The target is a DddA-like double-stranded DNA deaminase toxin from an unclassified Streptomyces, possibly just one domain of it.

Target sequence: MTWHPTNKITIYGWSTKRVTTGRIFDSSGNAIHDEMEAGDSSDLVEATDKYLRKHGAPINPRAARYPASQHVEAQYAMWMRQNGVNDATVVMNNSEGVCGGMYGYRNAIREILPEGSAMTVWYLGATEPAVIPGKAAAP

The starting binder is an 83-residue minibinder: EKLKKEIDLSNKDVEEIISVLEGKKDLNVRARKLAEIFRESFKSKKIKERKINNFVFSILFGEKSPKQRASDFKSLLKKVKKQ

The starting site includes a target strand carrying Ile9 and Ile11, which pairs with the binder's strand, and a hydrophobic patch around the target's Phe25, Val91 and Trp122. All structures and binding outcomes here are computed, and none has been measured. Each mutant is built on, and compared with, the best design so far.

## Mutant 1

Does I7V/L27I/N54V/K81S leave binding unchanged?

Prediction: No, binding goes up. Binder Val7 keeps its backbone hydrogen bond to target Ile9, while its side chain moves from target Ile11 to Ile9. Binder Ile27 gives up target Phe25 and Thr89, and binder Phe61 picks up Thr89. Binder positions 54 and 81 have little contact before or after. No single edit can be credited, and all four carry forward.

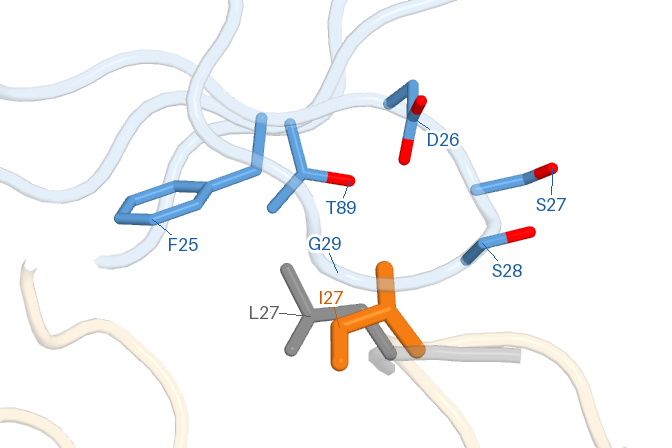
L27I near target Phe25, Ser27, Gly29 and Thr89, with the old side chain gray, the new one orange and target residues blue. Here and below, any dashes link polar atoms that lie close in one sampled model; the text goes by what most predictions agree on, which may be fewer bonds.

## Mutant 2

Would L76F/V80I disrupt binding to the target?

Prediction: Yes, binding is disrupted. Binder Leu76 only grazes target Asn7 and Lys8, and Phe76, Val80 and Ile80 make no lasting contact. Yet the binder moves, losing backbone hydrogen bonds to target Asn7, Ile9 and Ile11. The added bulk may act indirectly. Both edits are dropped.

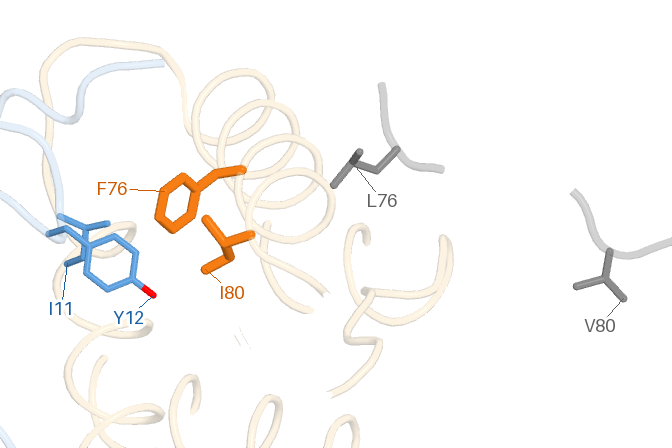
L76F/V80I near target Ile11 and Tyr12, with the old binder laid onto the new pose.

## Mutant 3

Is binding preserved, improved, or reduced following F61M?

Prediction: Greatly reduced. Binder Phe61 rests against target Phe25, Thr89 and Val91, and its backbone hydrogen-bonds to target Arg23. Methionine keeps only Phe25, and the binder shifts. A rigid ring probably fills this patch better than a flexible chain, so Phe61 stays.

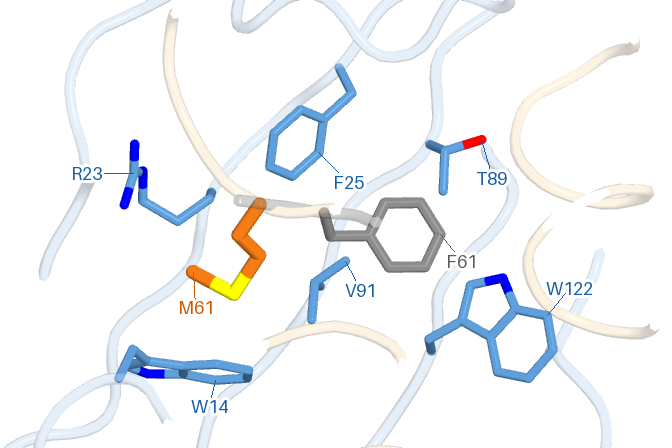
F61M among target Arg23, Phe25, Thr89 and Val91.

## Mutant 4

Does the R30Y/F55L variant show enhanced affinity over the best design so far?

Prediction: No, sharply diminished. Binder Tyr30 loses the arginine's hydrogen bond to the backbone of target Ser28, and binder position 55 trades target Ile11 for Pro5. The binder slips and its strand pairing breaks. Either edit could be responsible, and neither is kept.

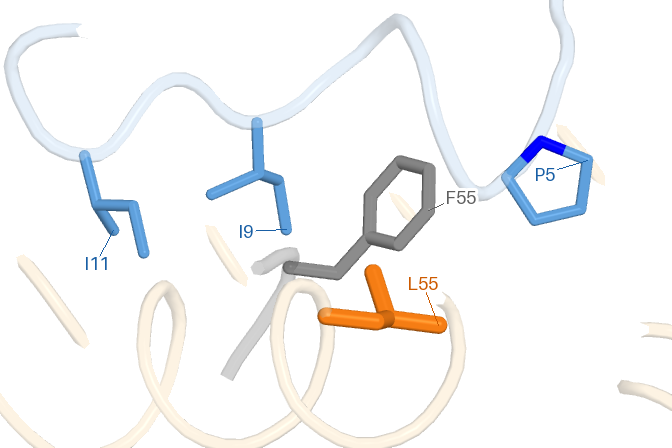
F55L with target Pro5, Ile9 and Ile11.

## Mutant 5

Does F73K/K79E leave binding unchanged?

Prediction: No, binding goes far down. Binder Phe73 lies against target Ile9, a contact that lysine loses as the binder moves. Binder position 79 has no stable contact either way. Replacing a hydrophobic ring with a charge is the likelier cause, though it is not isolated. Both edits are discarded.

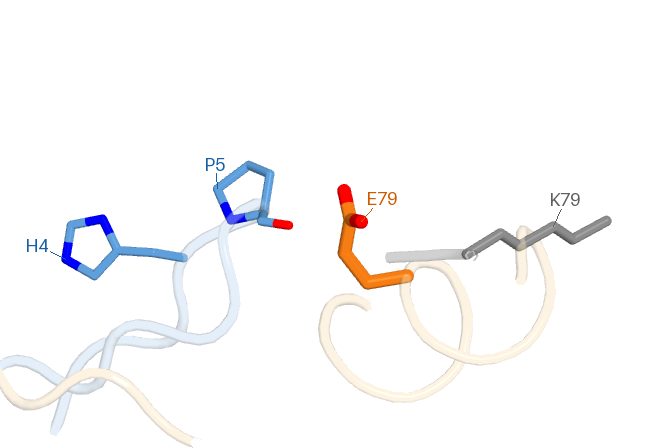
K79E near target His4 and Pro5, with the old binder laid onto the new pose.

## Mutant 6

Would N53P disrupt binding to the target?

Prediction: Yes, binding suffers. Binder Asn53 hydrogen-bonds to the backbone of target Tyr123 and Ala126 and touches Leu124. Proline, which cannot donate hydrogen bonds, merely touches Ala126. Losing this anchor may explain why the binder shifts and its strand unpairs. Asn53 stays.

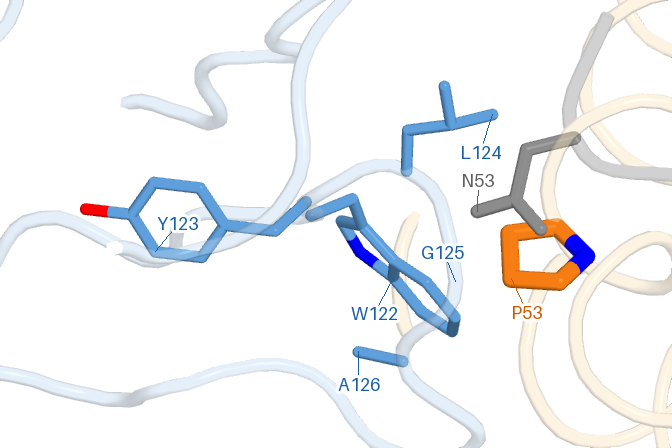
N53P beside target Tyr123, Leu124 and Ala126.

## Mutant 7

Is binding preserved, improved, or reduced following I27K?

Prediction: Severely reduced. Binder Ile27 sits against target Ser27 and Gly29, with a backbone hydrogen bond to the former. With lysine, the binder cannot be placed reliably, so the new contacts are unknown. A long, charged chain may fit poorly here. Ile27 stays.

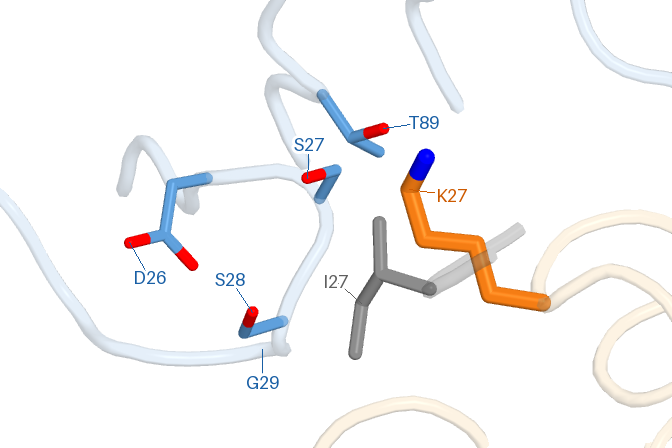
I27K near target Ser27, Gly29 and Thr89.

## Mutant 8

Does the N28F variant show enhanced affinity?

Prediction: No, greatly diminished. Binder Asn28 hydrogen-bonds to target Thr89 and Trp122 and touches Thr120. Phenylalanine is larger and cannot form those bonds, which may be why no dependable arrangement emerges. The edit is dropped.

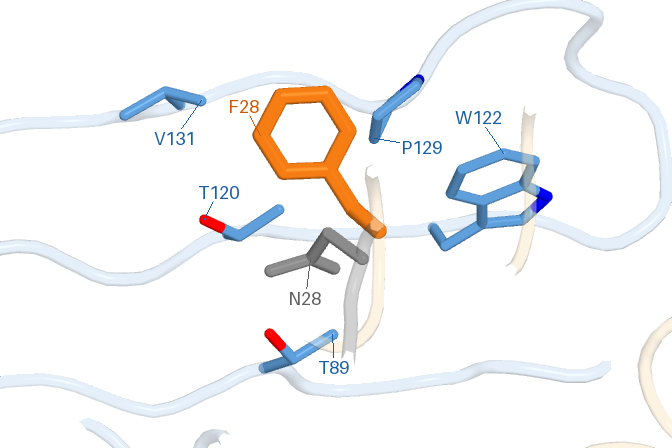
N28F among target Thr89, Thr120 and Trp122.

## Mutant 9

Does K5I leave binding unchanged?

Prediction: No, binding goes up. Both Lys5 and Ile5 in the binder form a backbone hydrogen bond with target Ile11, so the contacts do not explain the gain. Isoleucine's β-branched side chain favors strands and may steady this one. K5I carries forward.

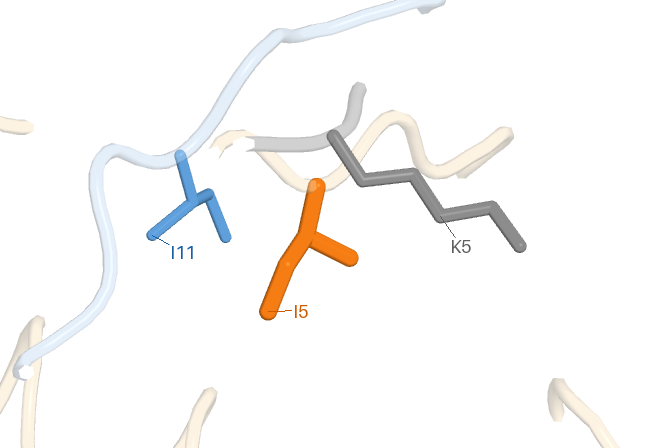
K5I beside target Ile11.

## Mutant 10

Would F61M/R69W disrupt binding to the target?

Prediction: Yes, severely. Binder Met61 keeps target Arg23, Phe25 and Val91 this time, but loses Thr89. Binder Trp69 loses the arginine's hydrogen bond to the backbone of target Gly29. F61M is unfavorable alone, so the tryptophan's share is unclear. Neither is kept.

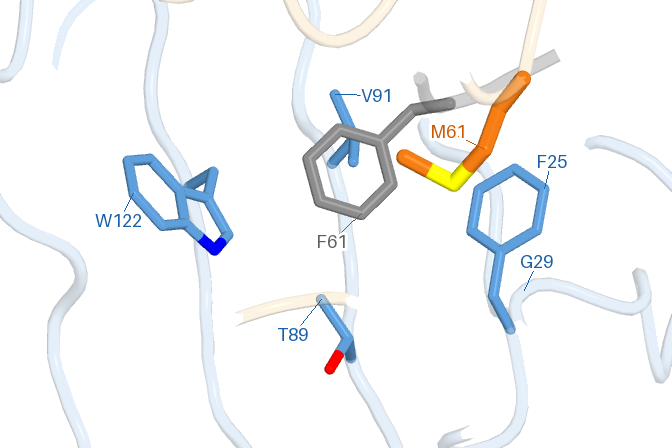
F61M with target Phe25, Thr89 and Val91.

## Mutant 11

Is binding preserved, improved, or reduced following A35Y/F55P?

Prediction: Improved. Binder Ala35 has no regular partner, whereas tyrosine reaches target Val91, Tyr123 and Leu124 and hydrogen-bonds to the backbone of Met92. Binder position 55 leaves target Ile11 and, as proline, just brushes Lys17. The binder resettles, bringing its Ile27 onto target Phe25, Thr89 and Val91. Tyrosine plausibly fills unused space, but the edits are not separated. Both carry forward.

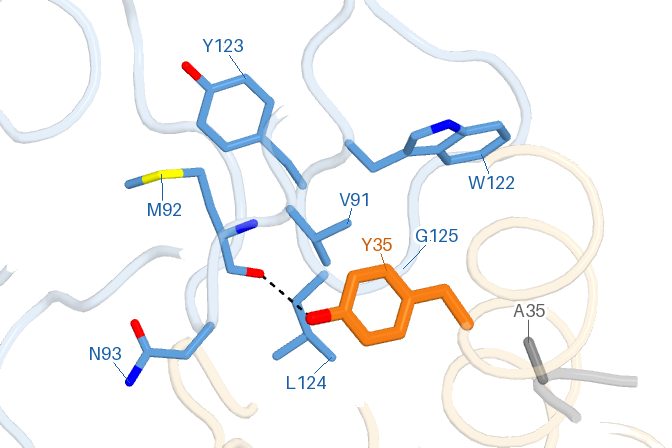
A35Y among target Val91, Met92, Tyr123 and Leu124.

## Mutant 12

Does the R50K variant show enhanced affinity?

Prediction: No, comparable. Binder position 50 hydrogen-bonds to target Ser95 backbone to backbone, which either positively charged residue can do. Some strand contacts rearrange, and Arg50 stays.

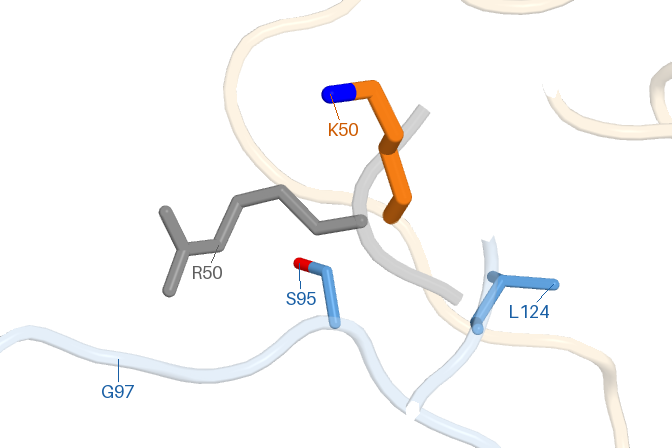
R50K near target Ser95, Gly97 and Leu124.

## Mutant 13

Does Y35Q/F61M leave binding unchanged?

Prediction: No, binding falls steeply. Binder Gln35 touches target Trp122 and Gly125 in place of all the tyrosine's partners. Binder Met61 loses target Phe25 and Val91, making only a backbone hydrogen bond to Arg23, and the binder shifts. Removing both rings probably strips the hydrophobic patch of cover, though F61M may suffice to explain the result. Both edits are dropped.

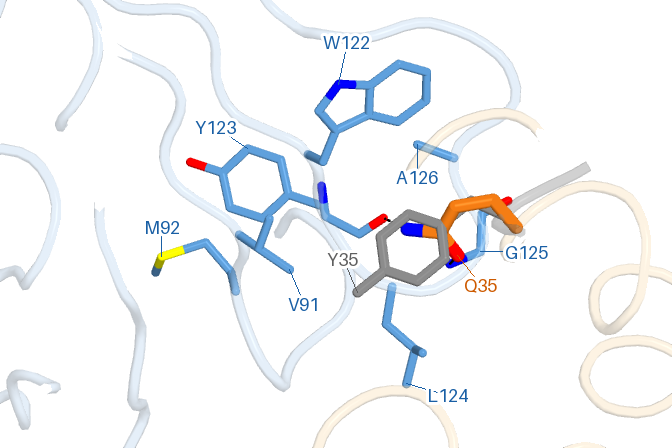
Y35Q near target Val91, Met92, Trp122 and Gly125.

## Mutant 14

Would L9K disrupt binding to the target?

Prediction: Yes, drastically. Binder Leu9 hydrogen-bonds through its backbone to target Asn7 and nestles against Asn7 and Ile9. With lysine these contacts vanish and the binder sits differently. The nonpolar side chain probably helps seat this end of the strand, so Leu9 stays.

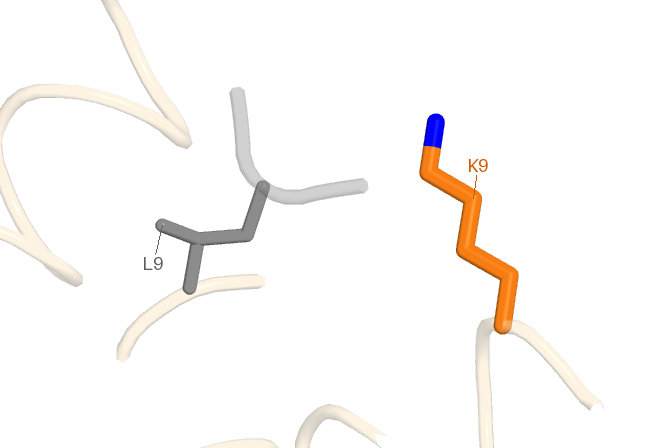
L9K, with the old binder laid onto the new pose and no target residue close enough to draw.

## Mutant 15

Is binding preserved, improved, or reduced following L3H/F57N?

Prediction: Greatly reduced. Binder Leu3 touches target Arg18, while binder Phe57 fills a pocket lined by target Thr21, Gly22, Arg23, Glu35, Val91, Met92 and Asn93. The mutant has no trustworthy placement. Putting a small polar residue in that pocket is the likelier cause, but the histidine may contribute. Neither is kept.

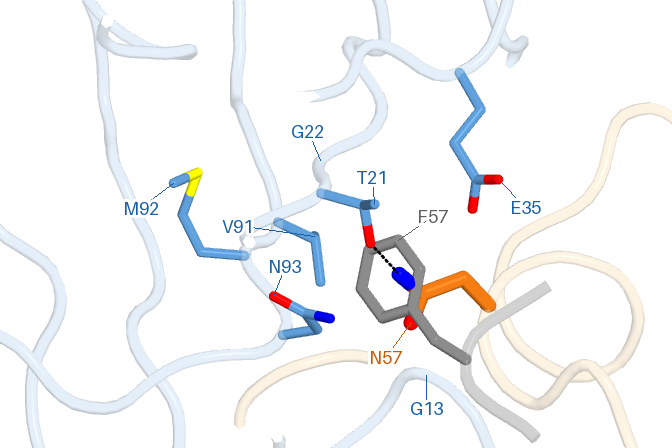
F57N among target Thr21, Gly22, Glu35, Val91, Met92 and Asn93.

## Mutant 16

Does the F57L variant show enhanced affinity?

Prediction: No, sharply diminished. Binder Leu57 touches only target Val91 and Trp122, abandoning most of the phenylalanine's pocket, and binder Tyr35 loses target Val91. Hydrophobicity alone seems insufficient without the ring's size and flat shape. Phe57 stays.

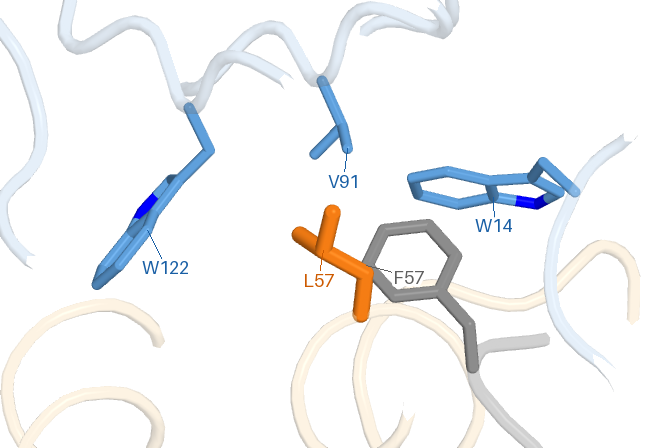
F57L near target Trp14, Val91 and Trp122, with the old binder laid onto the new pose.

## What this target wants

The best design overall is mutant 11, carrying K5I/I7V/L27I/A35Y/N54V/F55P/K81S. It is predicted to bind far better than the start, with a confidently modelled interface.

Final sequence: EKLKIEVDLSNKDVEEIISVLEGKKDINVRARKLYEIFRESFKSKKIKERKINVPVFSILFGEKSPKQRASDFKSLLKKVSKQ

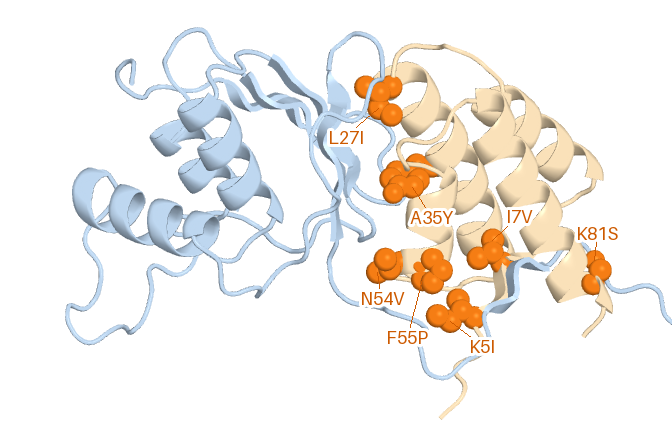
The final complex, with the target pale blue, the binder pale orange and side chains that differ from the start as orange spheres.

The predictions favor aromatic rings around target Val91: binder Phe57 in the neighboring pocket, Phe61 against target Phe25 and, less certainly, Tyr35 reaching target Met92 and Leu124. Nearby, they favor a branched hydrophobic residue at binder position 27 and a small hydrogen-bonding one at 28, facing target Trp122.

Along target Asn7 to Ile11, they favor backbone pairing supported by binder Ile5, Val7 and Leu9, with Phe73 probably helping to cover target Ile9. Binder position 50 accepts arginine or lysine.

The predictions argue against lysine at binder positions 9 and 27, a bulky ring at 28, proline at 53, and replacing the rings at 57 and 61, even with leucine or methionine respectively.